Varying a helical minibinder against a Halomonas endonuclease

The target is a putative endonuclease from Halomonas, or possibly one domain of it: MNAEQATPHEAPVWHLYLLETAGGALYTGITTDVERRLAEHAAGRGAKALRGKGPLTLRHREPVGSHGDALRREAEIKRLSAAGKRAWLDARATAPGHHEESRCTPS

The starting design is a 94-residue minibinder: SELEEYIKLFEEVLPEGEKVLRKYAEEKKLTPKQTRELLSYFFEAFQDAVHEVVAEARKKGLSKEEVRKKLEEGAKKSYEKIMKMFDERLKAAQ

Predicted structure:
């Protein structure tokens, strides 16, 4: 039986998310439904890079907007080294006011 | 920039694959939830294909037209793989 009734009349909001594998590696992705995507990854039906890497921990999620904006955001994060991604996560999680205080983007 | 150029090509190639997958969803009578899942899988698989094509373009110095062609091929491989995956999942649910 169809238990869900979704109305696809609204443009989907794309989210950026970061997952941590059991081995400590960070995976960056985008999706319109973070909960569904995580369940797919955990079940081994998601990204090849994550197969057998469980348990997976959601470290971060944020709404971005359009698909194109999410792609740009994802590419920016993926260019960071593992240490760079970790620092990025820490800055967003611990001190939003501290981060805003710098008034500079990292170059 | 190189990134913006690749995003543009991604956006130009994506609609054809989306069209194919919407037709597949209609044929298999997928729910709206299943259709969104199908498209999400495609977008994510196609992202992997884009990464591979960009890496190859940098290594071999591919022209913009060669990159577009490879992205179109990658999109096709992606949606074909996703449809095959859904065929198997639909059979397993019977």
């Amino acid at each position: 039986m169809n238990a869900e009734q979704a109305t696809p009349h609204e443009a989907p909001v794309w989210h950026l998310y970061l997952l941590e594998t059991a081995g400590g590696a960070l995976y960056t992705g985008i999706t319109t439904d973070v909960e569904r995507r995580l369940a797919e990854h955990a079940a081994g039906r998601g990204a090849k890079a994550l197969r057998g890497k469980g348990p997976l921990t959601l470290r971060h999620r944020e709404p971005v907007g359009s698909h194109g904006d999410a792609l740009r955001r994802e590419a920016e994060i993926k260019r960071l080294s593992a240490a760079g991604k970790r620092a990025w996560l820490d800055a967003r999680a611990t001190a939003p006011g501290h981060h805003e205080e710098s008034r500079c983007t990292p170059s | 920039s190189e990134l913006e150029e690749y995003i543009k090509l991604f956006e130009e190639v994506l609609p054809e694959g989306e069209k194919v997958l919407r037709k597949y969803a209609e044929e298999k009578k997928l729910t709206p939830k299943q259709t969104r899942e199908l498209l999400s899988y495609f977008f994510e698989a196609f992202q992997d294909a884009v990464h591979e094509v960009v890496a190859e373009a940098r290594k071999k110095g591919l022209s913009k037209e060669e990159v577009r062609k490879k992205l179109e091929e990658g999109a096709k491989k992606s949606y074909e793989k996703i449809m095959k995956m859904f065929d198997e999942r639909l059979k397993a649910a019977q």

The site on the target combines strand residues (Trp14, Tyr27, Ile30, Thr31) with a charged helical patch (Arg36, Arg37, Glu40) and another helical stretch that includes His67, Leu71 and Arg72. Loops contribute Thr32 and Ala47, among others. All structures and binding changes here are computational predictions, not observations. Each mutant is made from the best design so far, the incumbent, and compared with it. Mutations are always in the binder.

The first mutant, p.Glu44Tyr, puts an aromatic ring in place of an acid on helix 2. The model cannot place the starting design reliably, so the old contacts are unknown. Predicted binding is reduced. The mutant's placement is also uncertain, leaving no contacts to explain why.

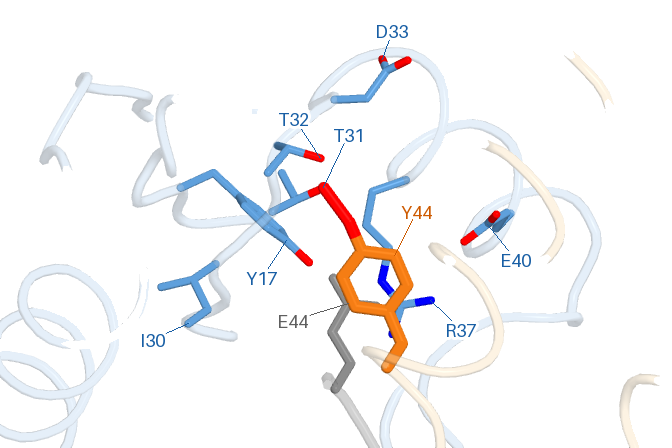
The p.Glu44Tyr mutation, with the old side chain in gray, the new one in orange and target residues, including Thr31 and Arg37, in blue. Only one of the repeated predictions is pictured each time, with dashes for its possible hydrogen bonds; the text counts only contacts that most of the models share.

Also on helix 2, p.Arg36Lys exchanges one positive side chain for another. Predicted binding is essentially unchanged, and the binder still has no settled position.

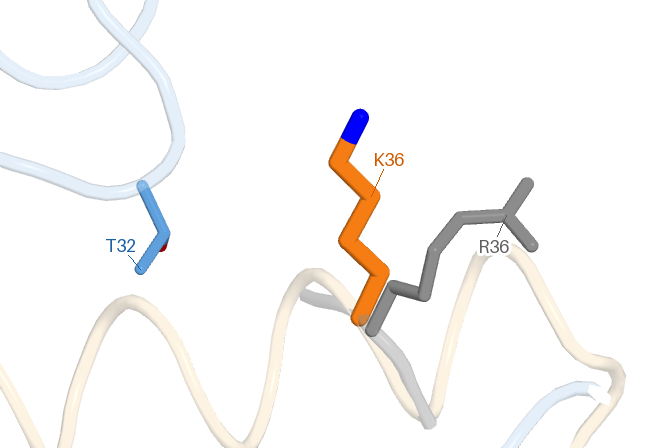
The p.Arg36Lys mutation and target Thr32, with the old binder laid onto the new pose.

The mutation p.Pro32Val replaces a proline early in helix 2. By the model, this mutant is about as likely to bind as the incumbent, and its docking remains unresolved.

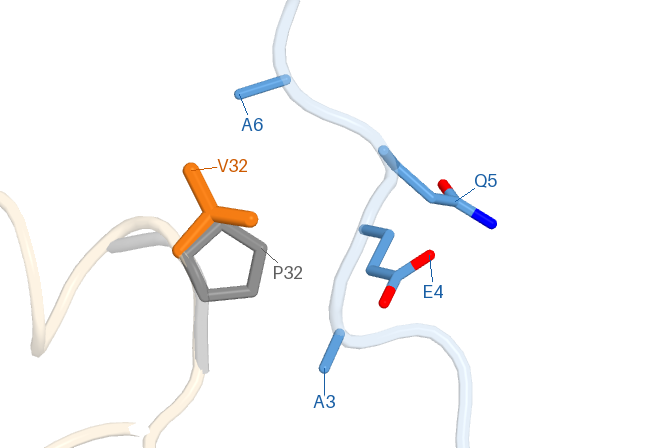
The p.Pro32Val mutation and target Ala3 through Ala6, with the old binder overlaid on the new pose.

On helix 1, p.Glu11Leu trades a charge for a hydrophobic side chain. Expected affinity stays about level, again without a trustworthy pose.

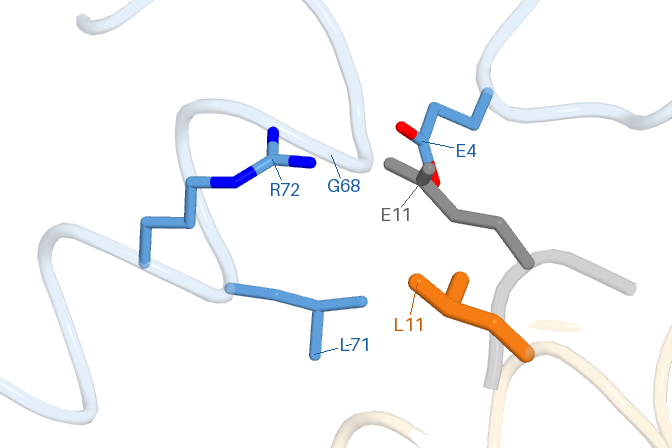
The p.Glu11Leu mutation with target Gly68, Leu71 and Arg72.

A double mutant adds a ring to helix 1 with p.Glu11Phe and removes one from helix 2 with p.Tyr41Ala. The pair is predicted to diminish binding. There is no reliable interface to inspect, and neither mutation can be blamed alone.

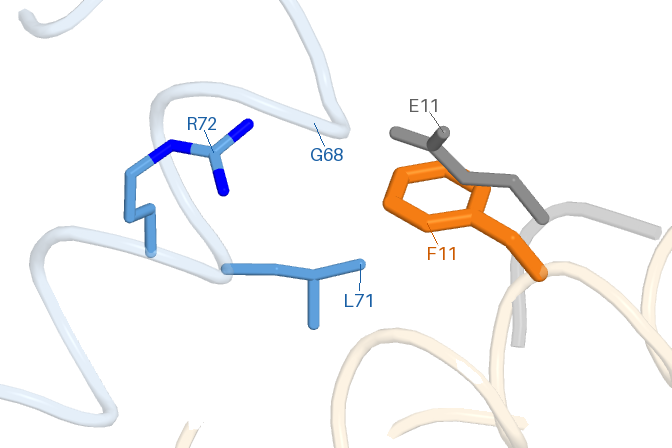
The p.Glu11Phe mutation with target Gly68, Leu71 and Arg72.

Another pair, p.Glu44Asp and p.Val50Tyr, shortens an acid and enlarges a hydrophobic residue on helix 2. It is expected to enhance affinity greatly and becomes the incumbent. The binder now has a well-defined pose: its Asp44 hydrogen-bonds to target Thr31 and rests against target Arg37, while its Tyr50 lies on target Leu71. A short polar anchor and a broader hydrophobic contact may both help, though this mutant cannot separate them.

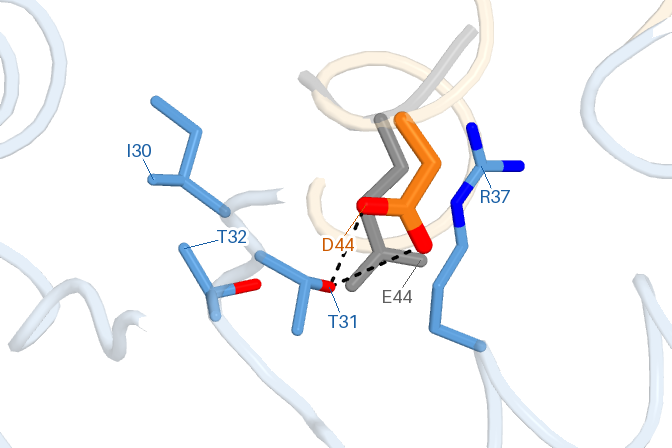
The p.Glu44Asp mutation with target Thr31 and Arg37, the old binder overlaid on the new pose.

Next come p.Ser40Asn and p.Asp44Phe together. Binder Ser40, a turn from Asp44, hydrogen-bonds to target Thr32 and Arg36. Predicted binding is reduced. Asn40 finds no lasting partner, Phe44 leans on target Trp14 and Thr31, and the binder shifts, gaining helix 1 contacts while its Glu37 leaves target Arg36. The new packing probably fails to repay the lost polar bonds.

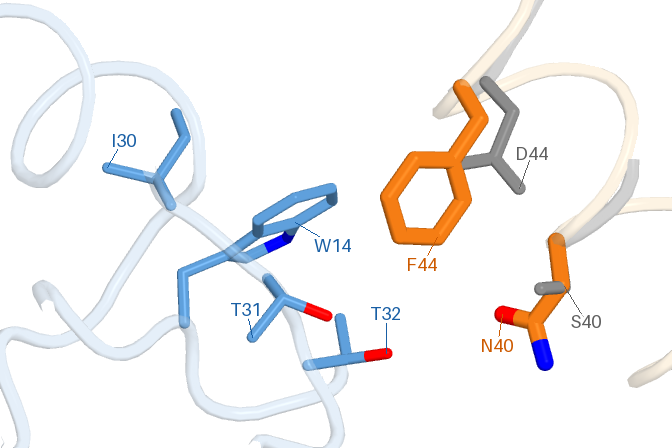
The p.Ser40Asn and p.Asp44Phe mutations with target Trp14, Thr31 and Thr32, the old binder overlaid on the new pose.

The mutation p.Tyr41Arg replaces a helix 2 ring that lies against target Arg36 and Glu40. This mutant is less likely to bind, by the model. Arg41 forms a salt bridge with target Glu40 but brings its positive charge close to target Arg36, which loses contact with binder Glu37. That disturbance may outweigh the new bridge.

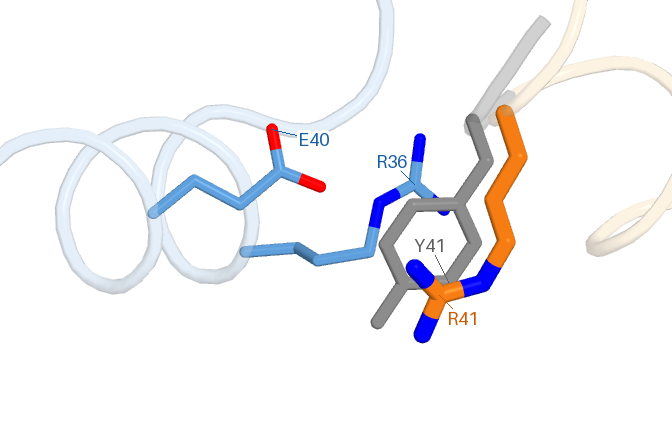
The p.Tyr41Arg mutation with target Arg36 and Glu40.

Farther along helix 2, p.Glu52Asp shortens a residue that only grazes target Lys48. Predicted binding is about the same. Asp52 makes no stable contact, but there was apparently little to lose.

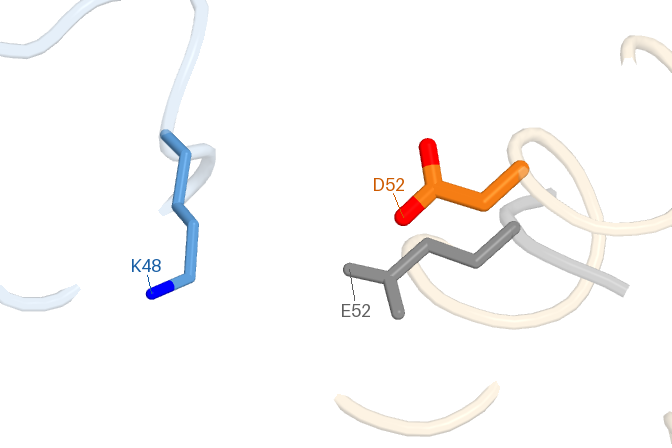
The p.Glu52Asp mutation with target Lys48.

With p.Asp44Ser, a small hydroxyl side chain replaces the acid that touches target Thr31 and Arg37. This is expected to reduce affinity sharply. Ser44 still meets Arg37 but lacks the hydrogen bond to Thr31, and binder Gln47 loses its bond to target His67. Serine is probably too short to serve as the anchor.

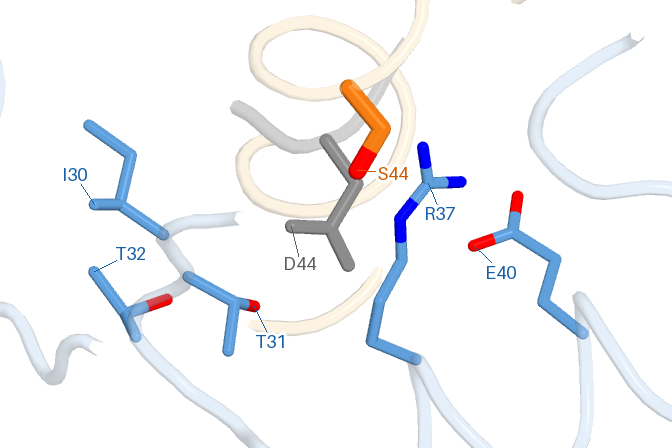
The p.Asp44Ser mutation with target Thr31 and Arg37.

The helix 2 mutation p.Glu37Trp replaces an acid that lies along target Arg36 and pairs with its charge. It is predicted to diminish binding. Trp37 makes no persistent contact, and although binder Ser40 and Asp44 gain interactions with target Arg36, the serine loses its bond to target Thr32. The bulky ring seems to give up a useful contact without supplying its own.

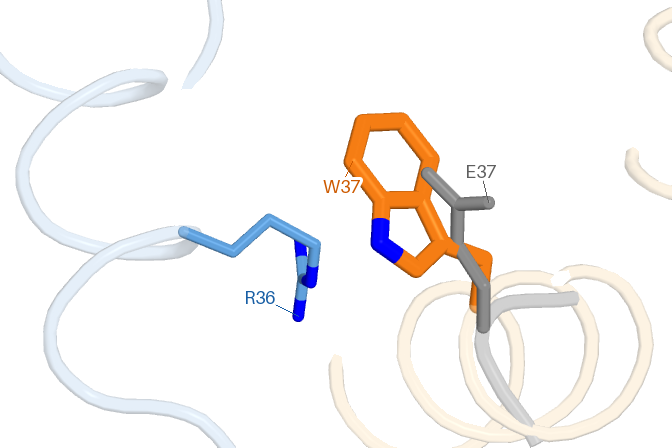
The p.Glu37Trp mutation with target Arg36.

On helix 1, p.Glu4Pro changes a residue that packs against target Arg72 and forms a salt bridge with it. Predicted binding is reduced. Pro4 does not engage the target, and a new bridge from binder Glu11 to Arg72 apparently cannot compensate. Proline may also unsettle the start of the helix.

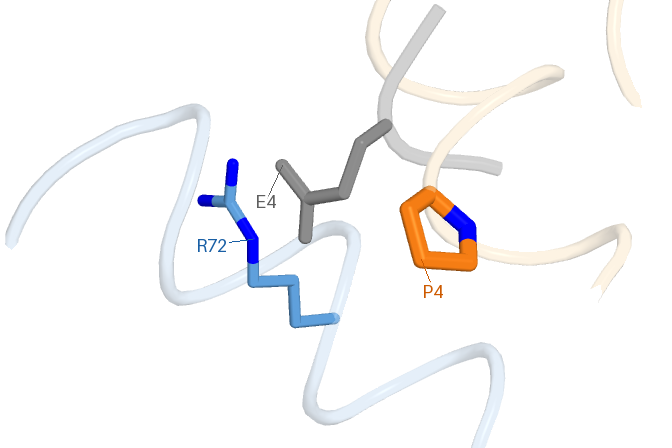
The p.Glu4Pro mutation with target Arg72.

The mutation p.Asp48Glu lengthens a helix 2 acid that is salt-bridged to target Arg37. It is predicted to boost binding and is carried forward. Glu48 keeps the bridge and adds a hydrogen bond to the backbone of target Ala47, plausibly thanks to its extra reach. Meanwhile, binder Gln47 switches its hydrogen bond from target His67 to the backbone of target Ile30, and binder Glu37 loses its salt bridge.

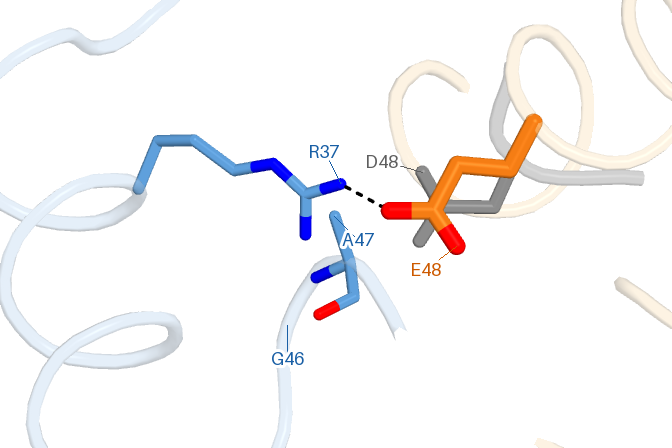
The p.Asp48Glu mutation with target Arg37, Gly46 and Ala47.

Next door, p.Gln47Val replaces that glutamine, which both bonds to and rests on target Ile30. Predicted binding is improved, making this the incumbent. Val47 nestles against target Trp14 and Ile30, while new hydrogen bonds join binder Glu11 to target His67 and binder Glu48 to target Tyr27. A compact nonpolar group likely suits this hydrophobic patch better than a flexible amide.

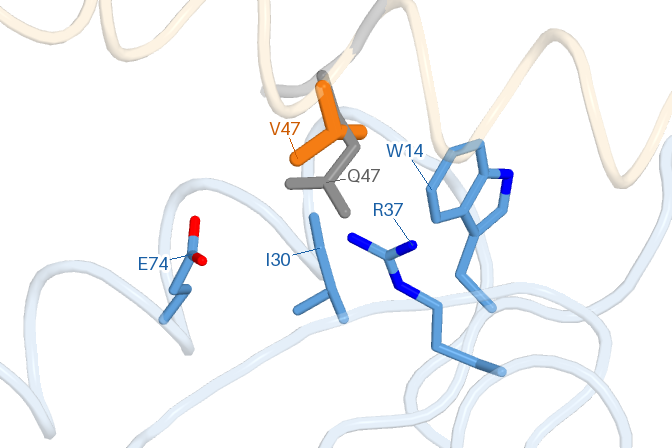
The p.Gln47Val mutation with target Trp14 and Ile30.

The mutation p.Asp44Asn keeps the shape but removes the charge of the residue contacting target Thr31 and Arg37. Predicted binding is unchanged, so aspartate stays. Asn44 preserves both contacts and adds a hydrogen bond to target Glu40. Taken with the other variants here, this suggests that size and the bond to Thr31 matter more than charge.

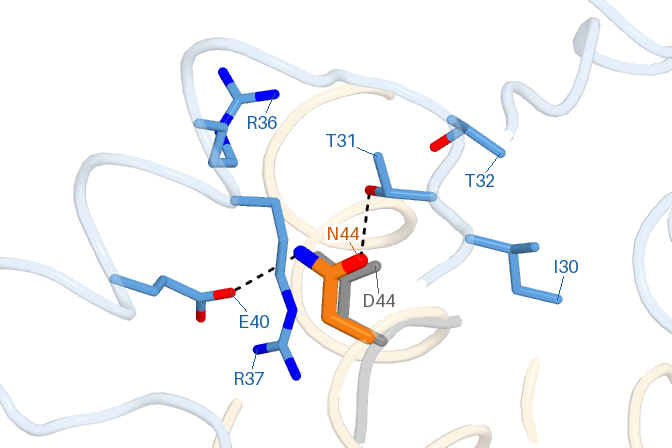
The p.Asp44Asn mutation with target Thr31, Arg37 and Glu40.

A double mutant combines p.Leu14Ile, at a helix 1 contact with target His67, and p.Glu48Leu, at the acid touching target Tyr27, Arg37 and Ala47. Expected affinity hardly moves, and neither mutation is kept. Ile14 still meets His67, while Leu48 retains only the packing against Ala47. The contacts do not explain why losing the polar bonds costs so little.

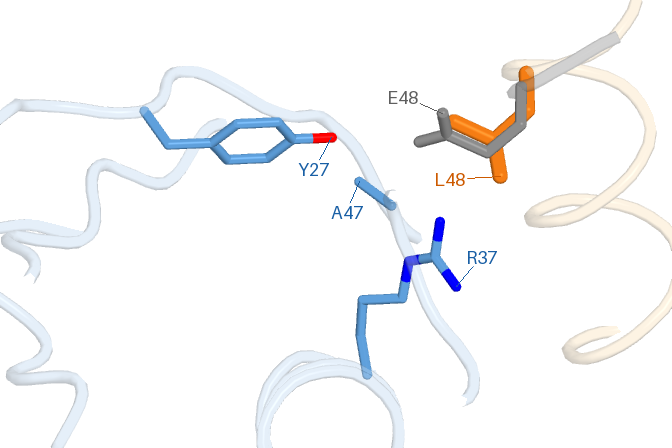
The p.Glu48Leu mutation with target Tyr27, Arg37 and Ala47.

On helix 3, p.Met83Phe alters a residue with no sustained target contact. The model finds this mutant about equally likely to bind, and the incumbent stands. Binder Tyr41 gains a hydrogen bond to target Glu40, but Phe83 stays off the interface, which probably accounts for the lack of effect.

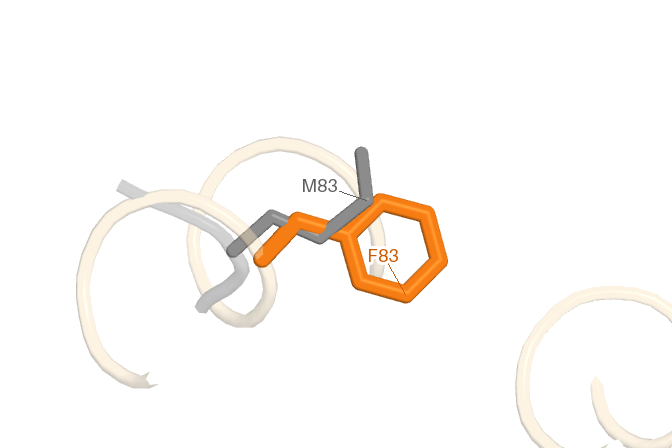
The p.Met83Phe mutation, with no target residue near enough to draw.

The mutation p.Tyr41Arg returns on the current incumbent, where the tyrosine still lies against target Arg36 and Glu40. This time predicted binding is about unchanged, and tyrosine is retained. Arg41 again bridges to Glu40 and crowds the like-charged Arg36, but no contacts are lost elsewhere. Its cost seems to depend on the background, perhaps because binder Glu37 no longer has a salt bridge to lose.

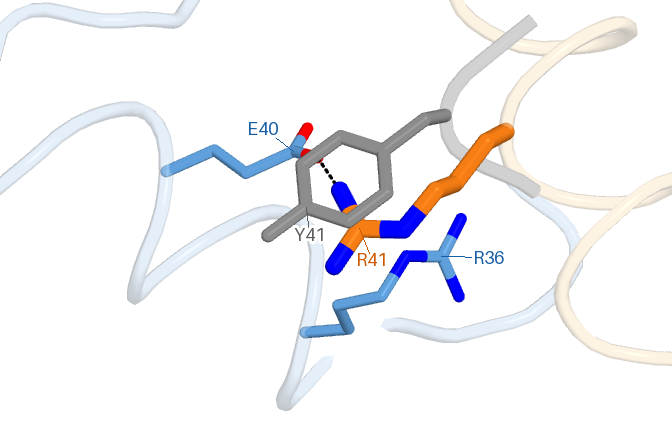
The p.Tyr41Arg mutation in this background, with target Arg36 and Glu40.

The best design carries p.Glu44Asp, p.Gln47Val, p.Asp48Glu and p.Val50Tyr, with a confidently modelled interface and far better predicted binding than the start: SELEEYIKLFEEVLPEGEKVLRKYAEEKKLTPKQTRELLSYFFDAFVEAYHEVVAEARKKGLSKEEVRKKLEEGAKKSYEKIMKMFDERLKAAQ

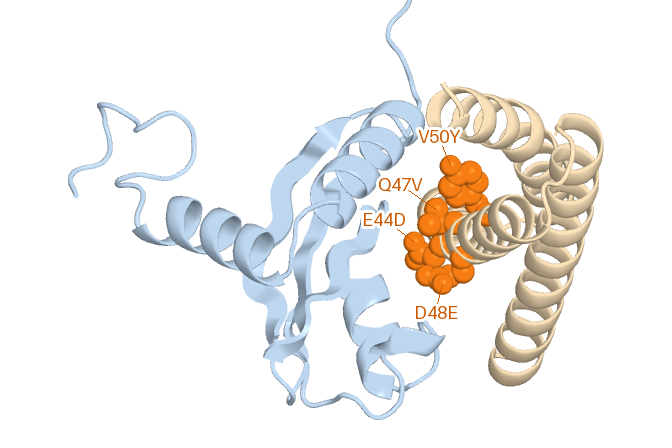
The whole final complex, with the target in pale blue, the binder in pale orange and side chains that differ from the start as orange spheres.

Against this target, the predictions favor a helix 2 with closely fitted side chains. Binder position 44 is the clearest case, preferring aspartate or asparagine, each able to hydrogen-bond to target Thr31. Position 47 favors a compact hydrophobic residue against target Trp14 and Ile30. At position 48, glutamate beats aspartate, though leucine is tolerated in a double mutant, so the charge may be dispensable. Tyrosine at position 50 covers target Leu71, but its contribution is never isolated.

Around this center, the modelled binder uses Glu37, Ser40 and Tyr41 to surround target Arg36, and Phe43 to meet target Trp14. Helix 1 offers an acid at position 4 for target Arg72, and hydrophobic residues at 3, 7, 10 and 14 for the target helix running from His67 to Ala75. The predictions argue against serine at binder position 44, and probably aromatic rings there too, as well as tryptophan at 37 and proline at 4. Arginine at 41, beside target Arg36, is neutral at best.